A minibinder and its mutants against a YCII-related protein

The starting design was a 63-residue minibinder that laid its third strand alongside a strand of the target and rested its helix against the neighbouring helical surface. The target was a YCII-related domain-containing protein from Bacteroidota. All structures and effects on binding described here were predicted by computer, and none was measured.

Target sequence: MTQYLVTGTDFTTEGALDHRMAIRPQHIDMMKNLKESGNFLLGGAFLDEQGIMRGSSLVLQFETESDLQKWMSEEPYILNKVWETVDVKQYKIAQI

Starting design: SMEPRITLTRDPDDPDNVTLRLELGDFPMSVTIILDPGDAPRQIRGTREALERVAARIIARQQ

Predicted complex (target, then binder):
Amino acid sequence: MTQYLVTGTDFTTEGALDHRMAIRPQHIDMMKNLKESGNFLLGGAFLDEQGIMRGSSLVLQFETESDLQKWMSEEPYILNKVWETVDVKQYKIAQI
Amino acid sequence: SMEPRITLTRDPDDPDNVTLRLELGDFPMSVTIILDPGDAPRQIRGTREALERVAARIIARQQ
């Protein structure tokens, strides 16, 4: 499979955290489905100085570009604009 | 009207790293891939199609 590092940065506007929390159950359900299929390797939220979630980092893997396309087209944080910016990079986890 | 723009850039220090960037209003998204020799056109097309599908989904949700 090809690995991808996904970095989503939330909006800095008022209400951004509340919006993230409202969509988070859908996002977590998608991550659980990806984990069952072997497509989820690692994930977490960025925290600011007050410990508040402000973005996400995920390491995902897919067999084909079509599978990556499907995920990008369905990710709740993308579709509902929880993330203001999204960066996806082909990646390799270090074996240590 | 909100028309998606997808641009392609290569990293001058690592020309096998190619970034496709989607601009759709104020929504920036990018995908960076490592090109394989002999398969670059397919990899670029696949990545462009991914961004086009995301753009279409976002436009549809904005009604």
């Amino acid at each position: 499979m090809t690995q991808y590092l996904v970095t989503g940065t939330d909006f800095t506007t008022e209400g951004a955290l509340d919006h993230r929390m409202a969509i988070r159950p859908q996002h977590i359900d998608m991550m659980k489905n990806l984990k069952e299929s072997g497509n989820f390797l690692l994930g977490g939220a960025f925290l600011d100085e007050q410990g508040i979630m402000r973005g996400s980092s995920l390491v995902l893997q897919f067999e084909t570009e079509s599978d990556l396309q499907k995920w990008m087209s369905e990710e709740p944080y993308i579709l509902n604009k929880v993330w203001e910016t999204v960066d996806v990079k082909q990646y390799k986890i270090a074996q240590i | 009207s909100m028309e998606p723009r997808i641009t392609l850039t290569r990293d001058p220090d690592d020309p096998d790293n190619v970034t496709l960037r989607l601009e759709l209003g104020d929504f920036p998204m990018s995908v960076t891939i490592i090109l394989d020799p002999g398969d670059a056109p397919r990899q670029i097309r696949g990545t462009r199609e991914a961004l086009e599908r995301v753009a279409a989904r976002i436009i549809a949700r904005q009604q």

Binder residues Pro28, Ser30 and Thr32 made backbone hydrogen bonds along the target strand at Val86, Val88 and Gln90. Between them, Met29 and Val31 reached into a hydrophobic patch formed by target Met72, Ile78, Val86 and Val88. From the binder helix, Ala50 and Arg53 lay against target Gln69, Val54 met target Met72, and Arg57 and Arg61 leaned on target Leu79.

The first mutant combined M29I, R53P and R61M, and scored far below the starting design. It had no reliable pose, so only the old contacts offer clues. Isoleucine branches where Met29 had extended into the hydrophobic patch, proline tends to break a helix, and methionine cannot reproduce the hydrogen bonds from Arg61 to target Leu79 and Asn80. Any of these could have contributed.

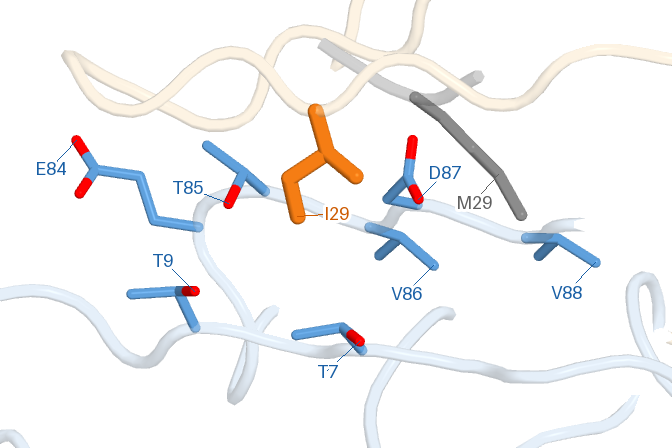
M29I laid onto the starting pose near target Thr85, Val86 and Val88, with the old side chain gray, the new one orange and target residues blue. Each close-up shows one of several predicted models, with close polar atoms joined by dashes; the description keeps to bonds found in a majority of the models.

L51V alone was predicted to be severely damaging. Leu51, in the binder helix, had only grazed target Met72, yet the mutant could not be placed with confidence. That contact does not explain so large an effect. Valine is shorter and less suited to a helix, so it may have disturbed the binder's own packing.

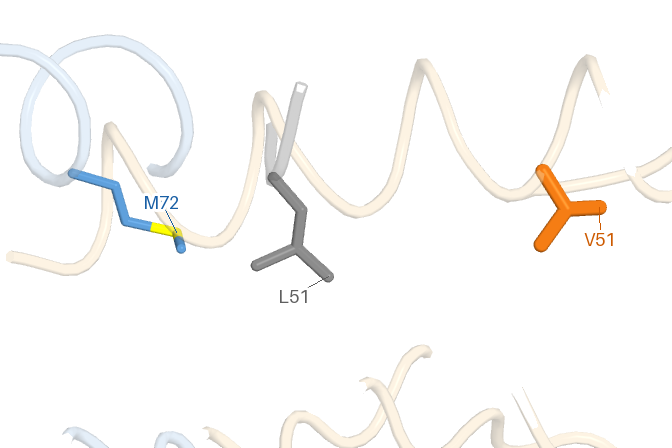
L51V laid onto the starting pose beside target Met72.

With T32R, I33K and R57G, predicted affinity fell steeply, and no dependable pose emerged. Binder Thr32 had paired with the target strand and lain against its Lys89, while Ile33 had scarcely met target Gln90. New positive charges near that lysine may have been unfavourable. Glycine also removed the side chain that had reached target Ser73 and Leu79, and may have loosened the helix. The starting design remained the working design.

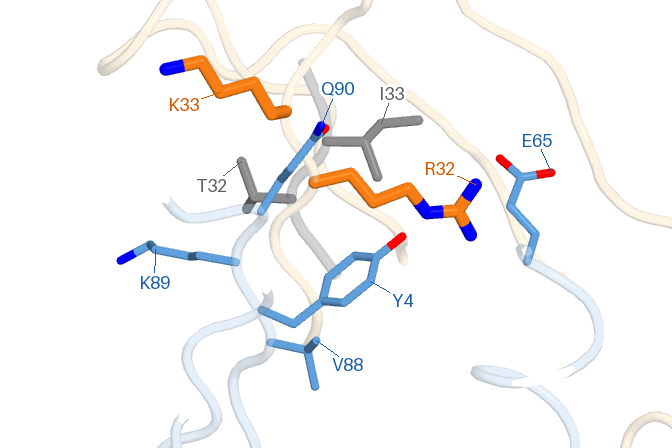
T32R and I33K laid onto the starting pose near target Val88, Lys89 and Gln90.

The combination of N17R, I34K and Q62E was predicted to boost binding greatly. Asn17, on the binder's second strand, had made no lasting target contact, whereas Arg17 formed a salt bridge with target Asp87. Lys34 gave up the isoleucine's hold on target Gln90, and Glu62 lost a faint contact with target Lys81. The binder also shifted: its Ser30 now paired with target Glu84, its Thr32 paired with target Val86, and its Phe27 moved from target Val86 to Phe11. The salt bridge may have helped, but no replacement was tested alone. This mutant became the working design.

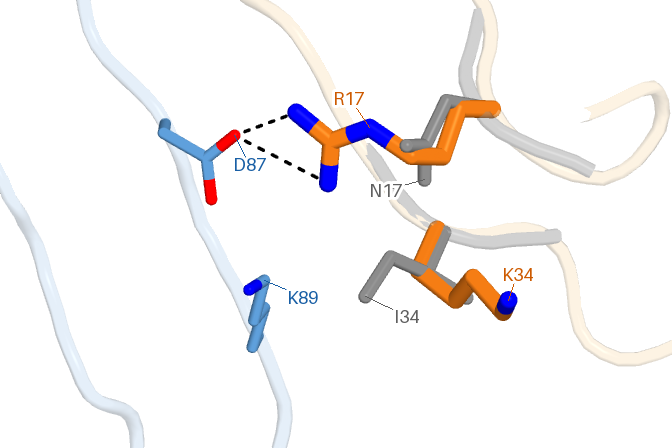
I34K and N17R near target Asp87 and Lys89, with the old binder laid onto the new pose.

F27L scored below the new working design and was set aside. The phenylalanine ring, on the binder's third strand, had rested on target Phe11 and Thr13, while leucine only brushed target Ile78, Trp83, Glu84 and Val86. The smaller side chain probably could not cover as much surface as the broad, flat ring.

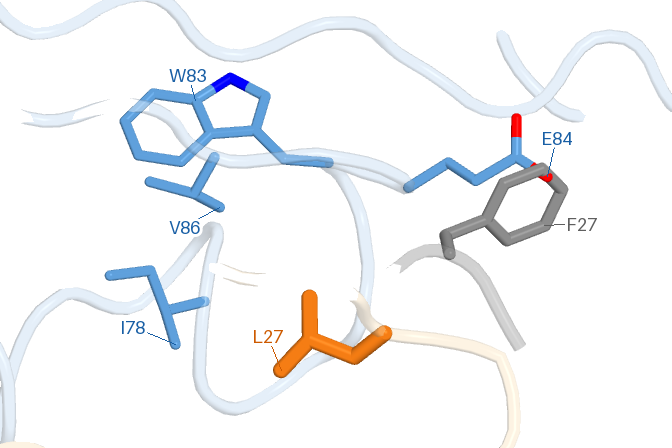
F27L near target Ile78, Trp83, Glu84 and Val86, with the old binder laid onto the new pose.

K34Q was predicted to be advantageous and was carried forward. Lys34 had hardly touched target Val88, but Gln34 made a backbone hydrogen bond with it, extending the strand pairing. Elsewhere, binder Gln43 engaged target Glu65, and binder Arg53 lost a hydrogen bond to target Gln69. Since the new bond at position 34 ran between backbones, the side chain probably acted indirectly, perhaps by removing a positive charge near target Lys89 in this pose.

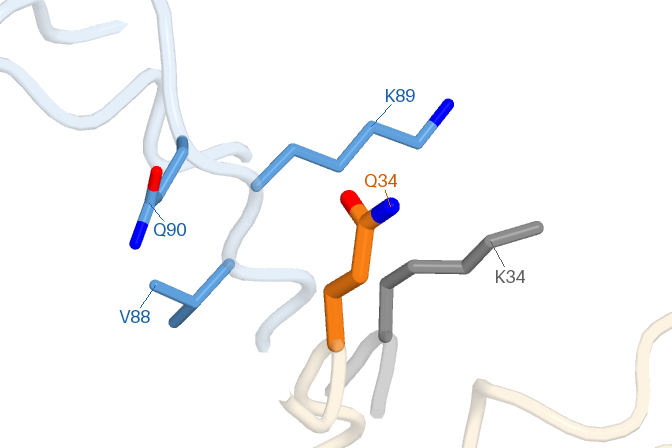
K34Q beside target Val88, Lys89 and Gln90.

Predicted affinity rose with P28V, which joined the working design. Pro28 had been making only glancing contacts, whereas Val28 formed backbone hydrogen bonds with target Glu84 and Val86. Proline lacks the amide hydrogen that a strand donates to its partner, so restoring it is a likely reason for the gain. The pose shifted again, bringing binder Phe27 from target Phe11 back to Val86, and binder Met29 onto target Met72 and Val86. Binder Arg17 lost its salt bridge to target Asp87 but also moved away from the like charge of target Lys89.

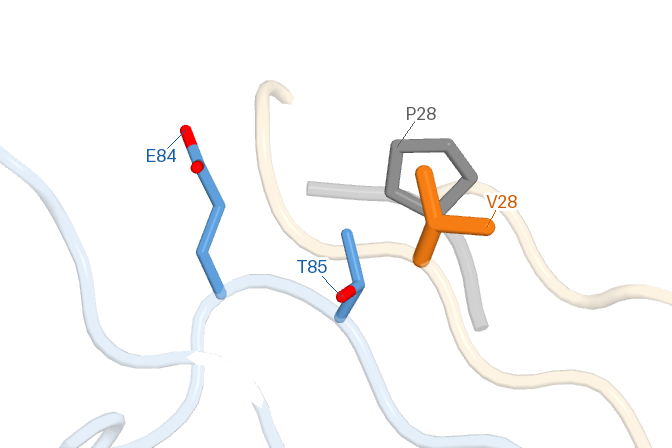
P28V near target Glu84 and Thr85, with the old binder laid onto the new pose.

Q34M left predicted binding about the same and was not kept. In the shifted pose, binder Gln34 only skimmed target Gln90, and methionine made similarly faint contact with target Glu65 and Gln90. A hydrophobic side chain apparently found little to bury itself against here.

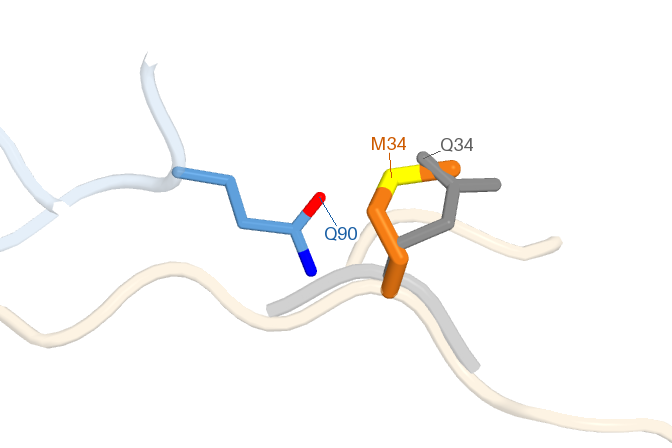
Q34M beside target Gln90.

Together, V54L, R57H and R61K were predicted to diminish binding. In the binder helix, Leu54 met target Ile78 where valine had met Met72. His57 still lay on target Leu79 but lacked the arginine's hydrogen bonds to target Ser73, while Lys61 kept contact with target Leu79 and Asn80. Binder Ile58 also came away from Leu79. The helix may have sat less snugly, though the loss cannot be assigned to one replacement.

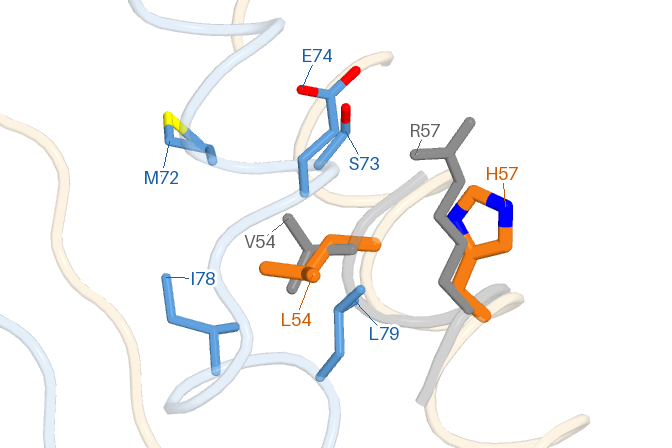
V54L and R57H among target Met72, Ser73, Ile78 and Leu79.

The mutant carrying D26Y, V54E and E62H scored far below the working design and had no trustworthy pose. Binder Val54 had been seated on target Met72, and burying a carboxylate there would be expected to be costly. The other replacements removed the acid that formed a salt bridge from binder Glu62 to target Lys81 and put a bulky ring in the loop near target Glu84, so the cause may have been shared.

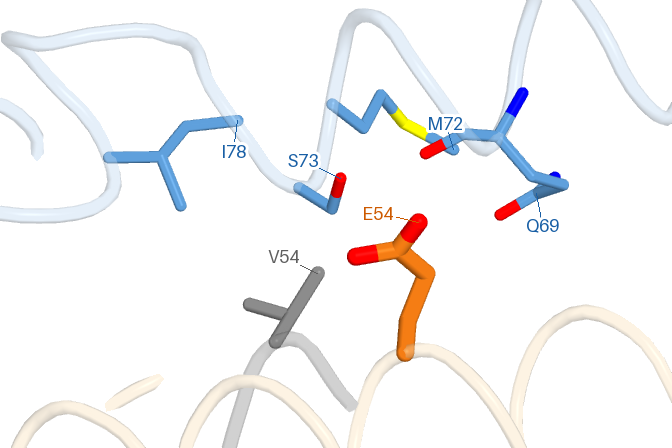
V54E near target Gln69, Met72, Ser73 and Ile78.

D26A was predicted to be tolerated, with no clear gain. Asp26, in a binder loop, had sat close to the like charge of target Glu84, and alanine only grazed that residue and target Phe11. Any repulsion was probably weak, as it often is between charges exposed to water. The working design kept its aspartate.

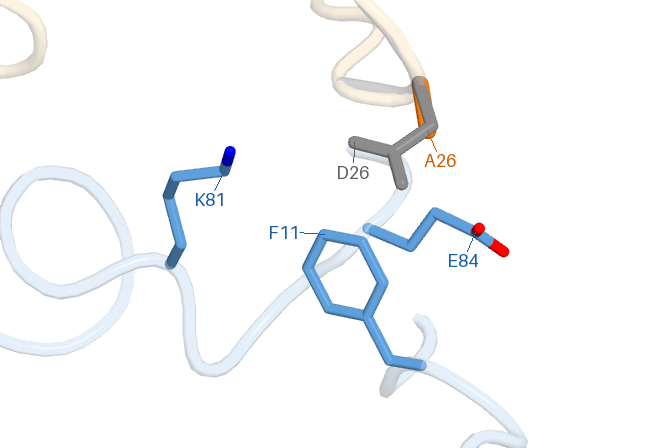
D26A near target Phe11, Lys81 and Glu84.

V28T scored about level with the working design and was not adopted. Threonine made the same backbone hydrogen bonds to target Glu84 and Val86 as valine. Both residues are beta-branched and suit a strand, and their equivalence suggests that backbone pairing mattered more here than side-chain polarity.

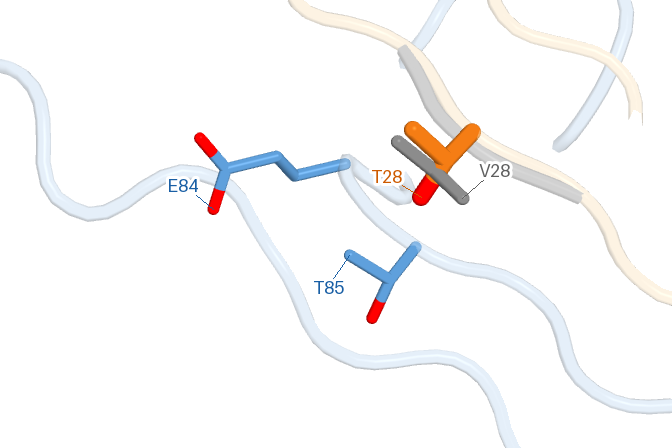
V28T beside target Glu84 and Thr85.

Predicted affinity held steady with Q34R, and glutamine stayed. Arginine added only a faint touch on target Glu65 to the existing one on Gln90, just as methionine had. A positive charge was therefore acceptable at binder position 34 in this pose, so any earlier drawback of lysine may have depended on the earlier alignment of the strands.

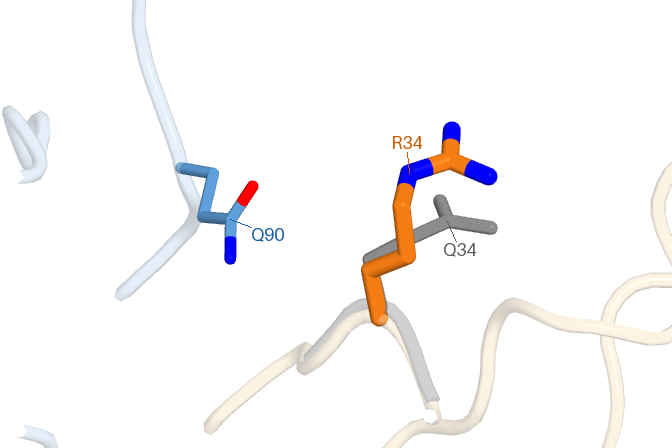
Q34R beside target Gln90.

R57I was predicted to be neutral. Binder Arg57 had hydrogen-bonded to target Ser73 and lain against both Ser73 and Leu79, while isoleucine retained only the Leu79 contact. Nonpolar contact with that leucine may have been the useful part of the interaction, or may have made up for the lost bonds. Arginine remained in the working design.

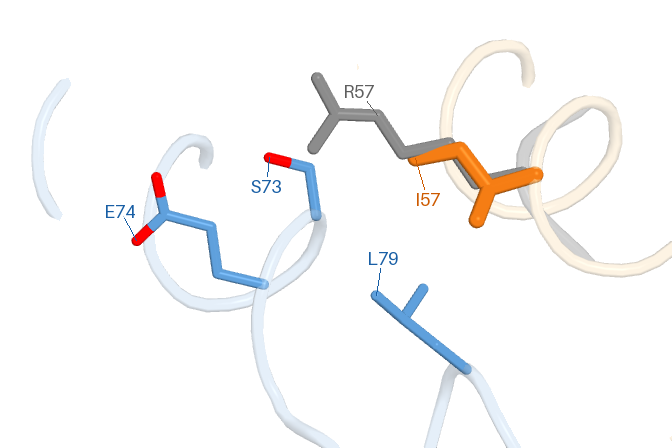
R57I near target Ser73, Glu74 and Leu79.

S30T made no appreciable difference to predicted binding and was left out. Threonine preserved the serine's backbone pairing with target Val86 and Val88, and added hydrogen bonds to target Asp87 and the Val86 backbone. Such bonds often just replace bonds to water, which may be why they brought no benefit.

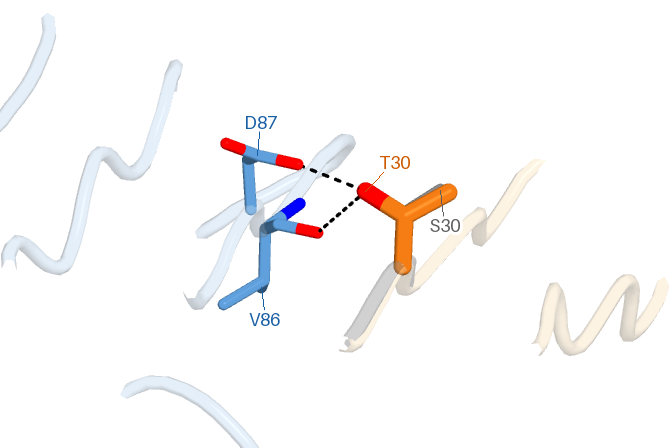
S30T beside target Val86 and Asp87.

V31W was predicted to be damaging. Binder Val31 had fitted against target Met72 and Val88, and tryptophan touched these as well as target Glu65, Leu68 and Gln69. However, binder Thr32 came off target Lys89, binder Leu51 came off target Met72, and binder Gln43 lost its hydrogen bond to target Glu65. The large ring seems to have gained its contacts by crowding the surrounding interface.

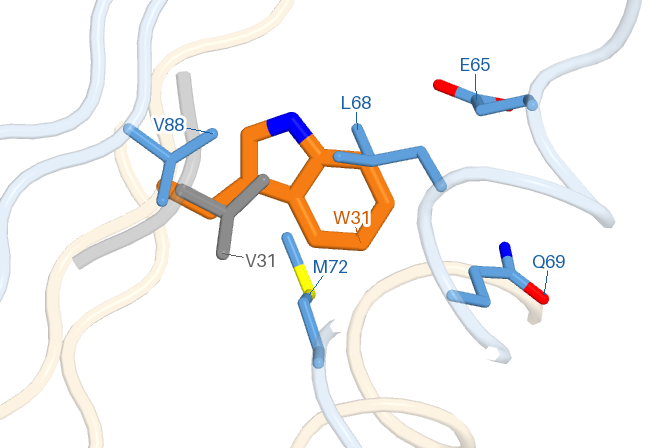
V31W among target Glu65, Leu68, Gln69, Met72 and Val88.

When F27Q, V31E and R57F were combined, predicted affinity fell sharply, and the binder could not be reliably positioned. Glutamine removed the ring that had covered target Glu84 and Val86, and glutamate put a charge where Val31 had faced target Met72 and Val88. Phenylalanine could not supply the arginine's hydrogen bonds to target Ser73. Since isoleucine had done without those bonds, the strand replacements are the likelier causes, though neither was isolated.

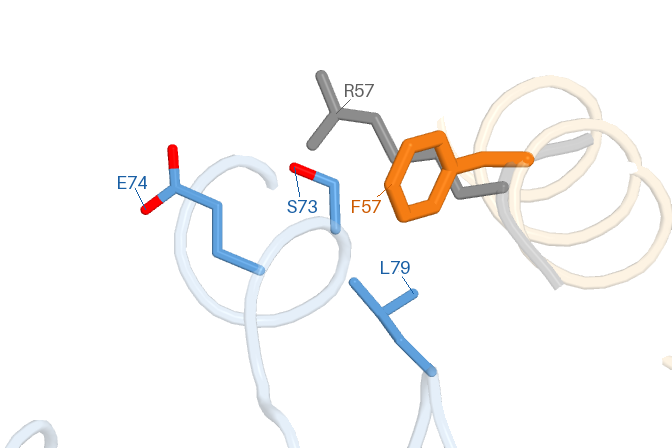
R57F laid onto the working design's pose near target Ser73, Glu74 and Leu79.

The mutant with D26T, A50G and I58V scored below the working design. Thr26 made only light contacts, much as alanine had there. Gly50 lacked the methyl group that had rested on target Gln69, while Val58 kept the isoleucine's contacts with target Leu79 and Lys81 and added Ile78. Binder Arg42 and Gly46 gained polar contacts, but binder Leu51 left target Met72. A more flexible, less well packed helix is one possible explanation.

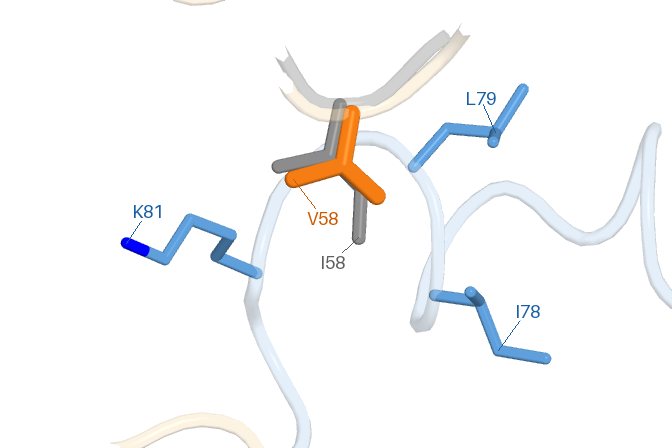
I58V near target Ile78, Leu79 and Lys81.

G46S was predicted to be tolerated without improving binding, and was not retained. Gly46 in the binder helix had scarcely reached target Gln69, whereas serine hydrogen-bonded to it. Binder Arg42 gained a salt bridge to target Glu65 as binder Gln43 lost its hydrogen bond there, and binder Leu51 again left target Met72. The gains and losses may have cancelled.

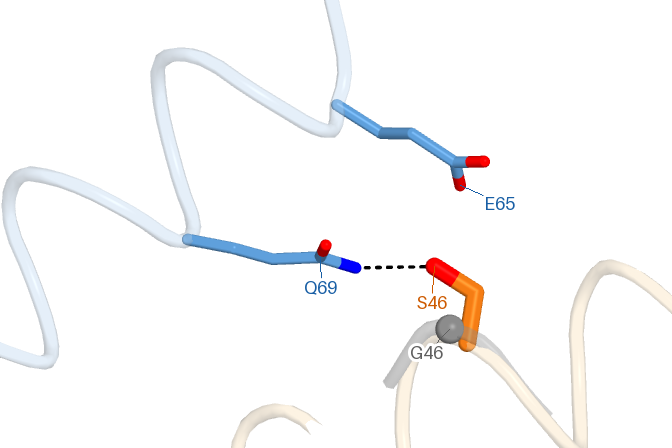
G46S near target Glu65 and Gln69.

The best design overall was the working design reached with P28V, which differed from the start by N17R, P28V, I34Q and Q62E. It scored far above the starting design, and its interface was predicted with confidence.

Final design: SMEPRITLTRDPDDPDRVTLRLELGDFVMSVTIQLDPGDAPRQIRGTREALERVAARIIAREQ

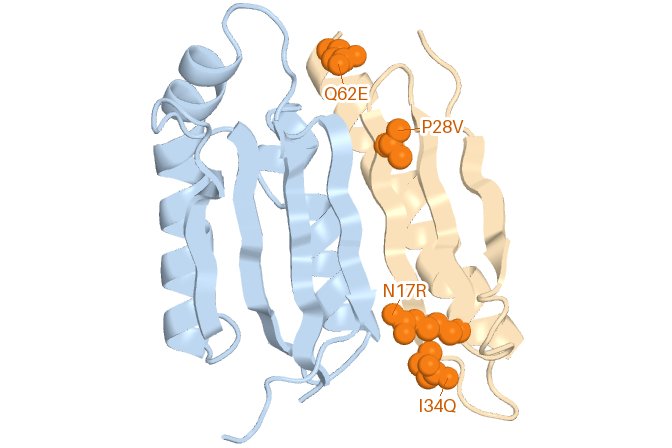
The whole final complex, with the target pale blue, the binder pale orange and the side chains that differ from the start shown as orange spheres.

Against this target, the predictions favoured a binder strand whose backbone at positions 28, 30 and 32 paired with target Glu84, Val86 and Val88. Valine or threonine suited position 28, and serine or threonine suited position 30. They also favoured well-fitted hydrophobic side chains around that pairing: an aromatic ring at binder position 27, and Met29, Val31, Leu51 and Val54 over the patch around target Met72. Along the binder helix, the best design had a small Ala50 against target Gln69, nonpolar contact from positions 57, 58 and 61 with target Leu79, and Glu62 opposite target Lys81, although most of these were tested only in combination. Arginine and isoleucine served equally at position 57. Binder positions 26, 34 and 46 accepted the single replacements tried in the final pose, and extra side-chain hydrogen bonds brought no predicted gain.

The predictions disfavoured proline at binder position 28, leucine at 27, a bulky tryptophan at 31 and a shorter valine at 51. With less certainty, because the evidence came from combined replacements, they also argued against charges at binder positions 31 to 33 and 54, and against introducing proline or glycine into the helix.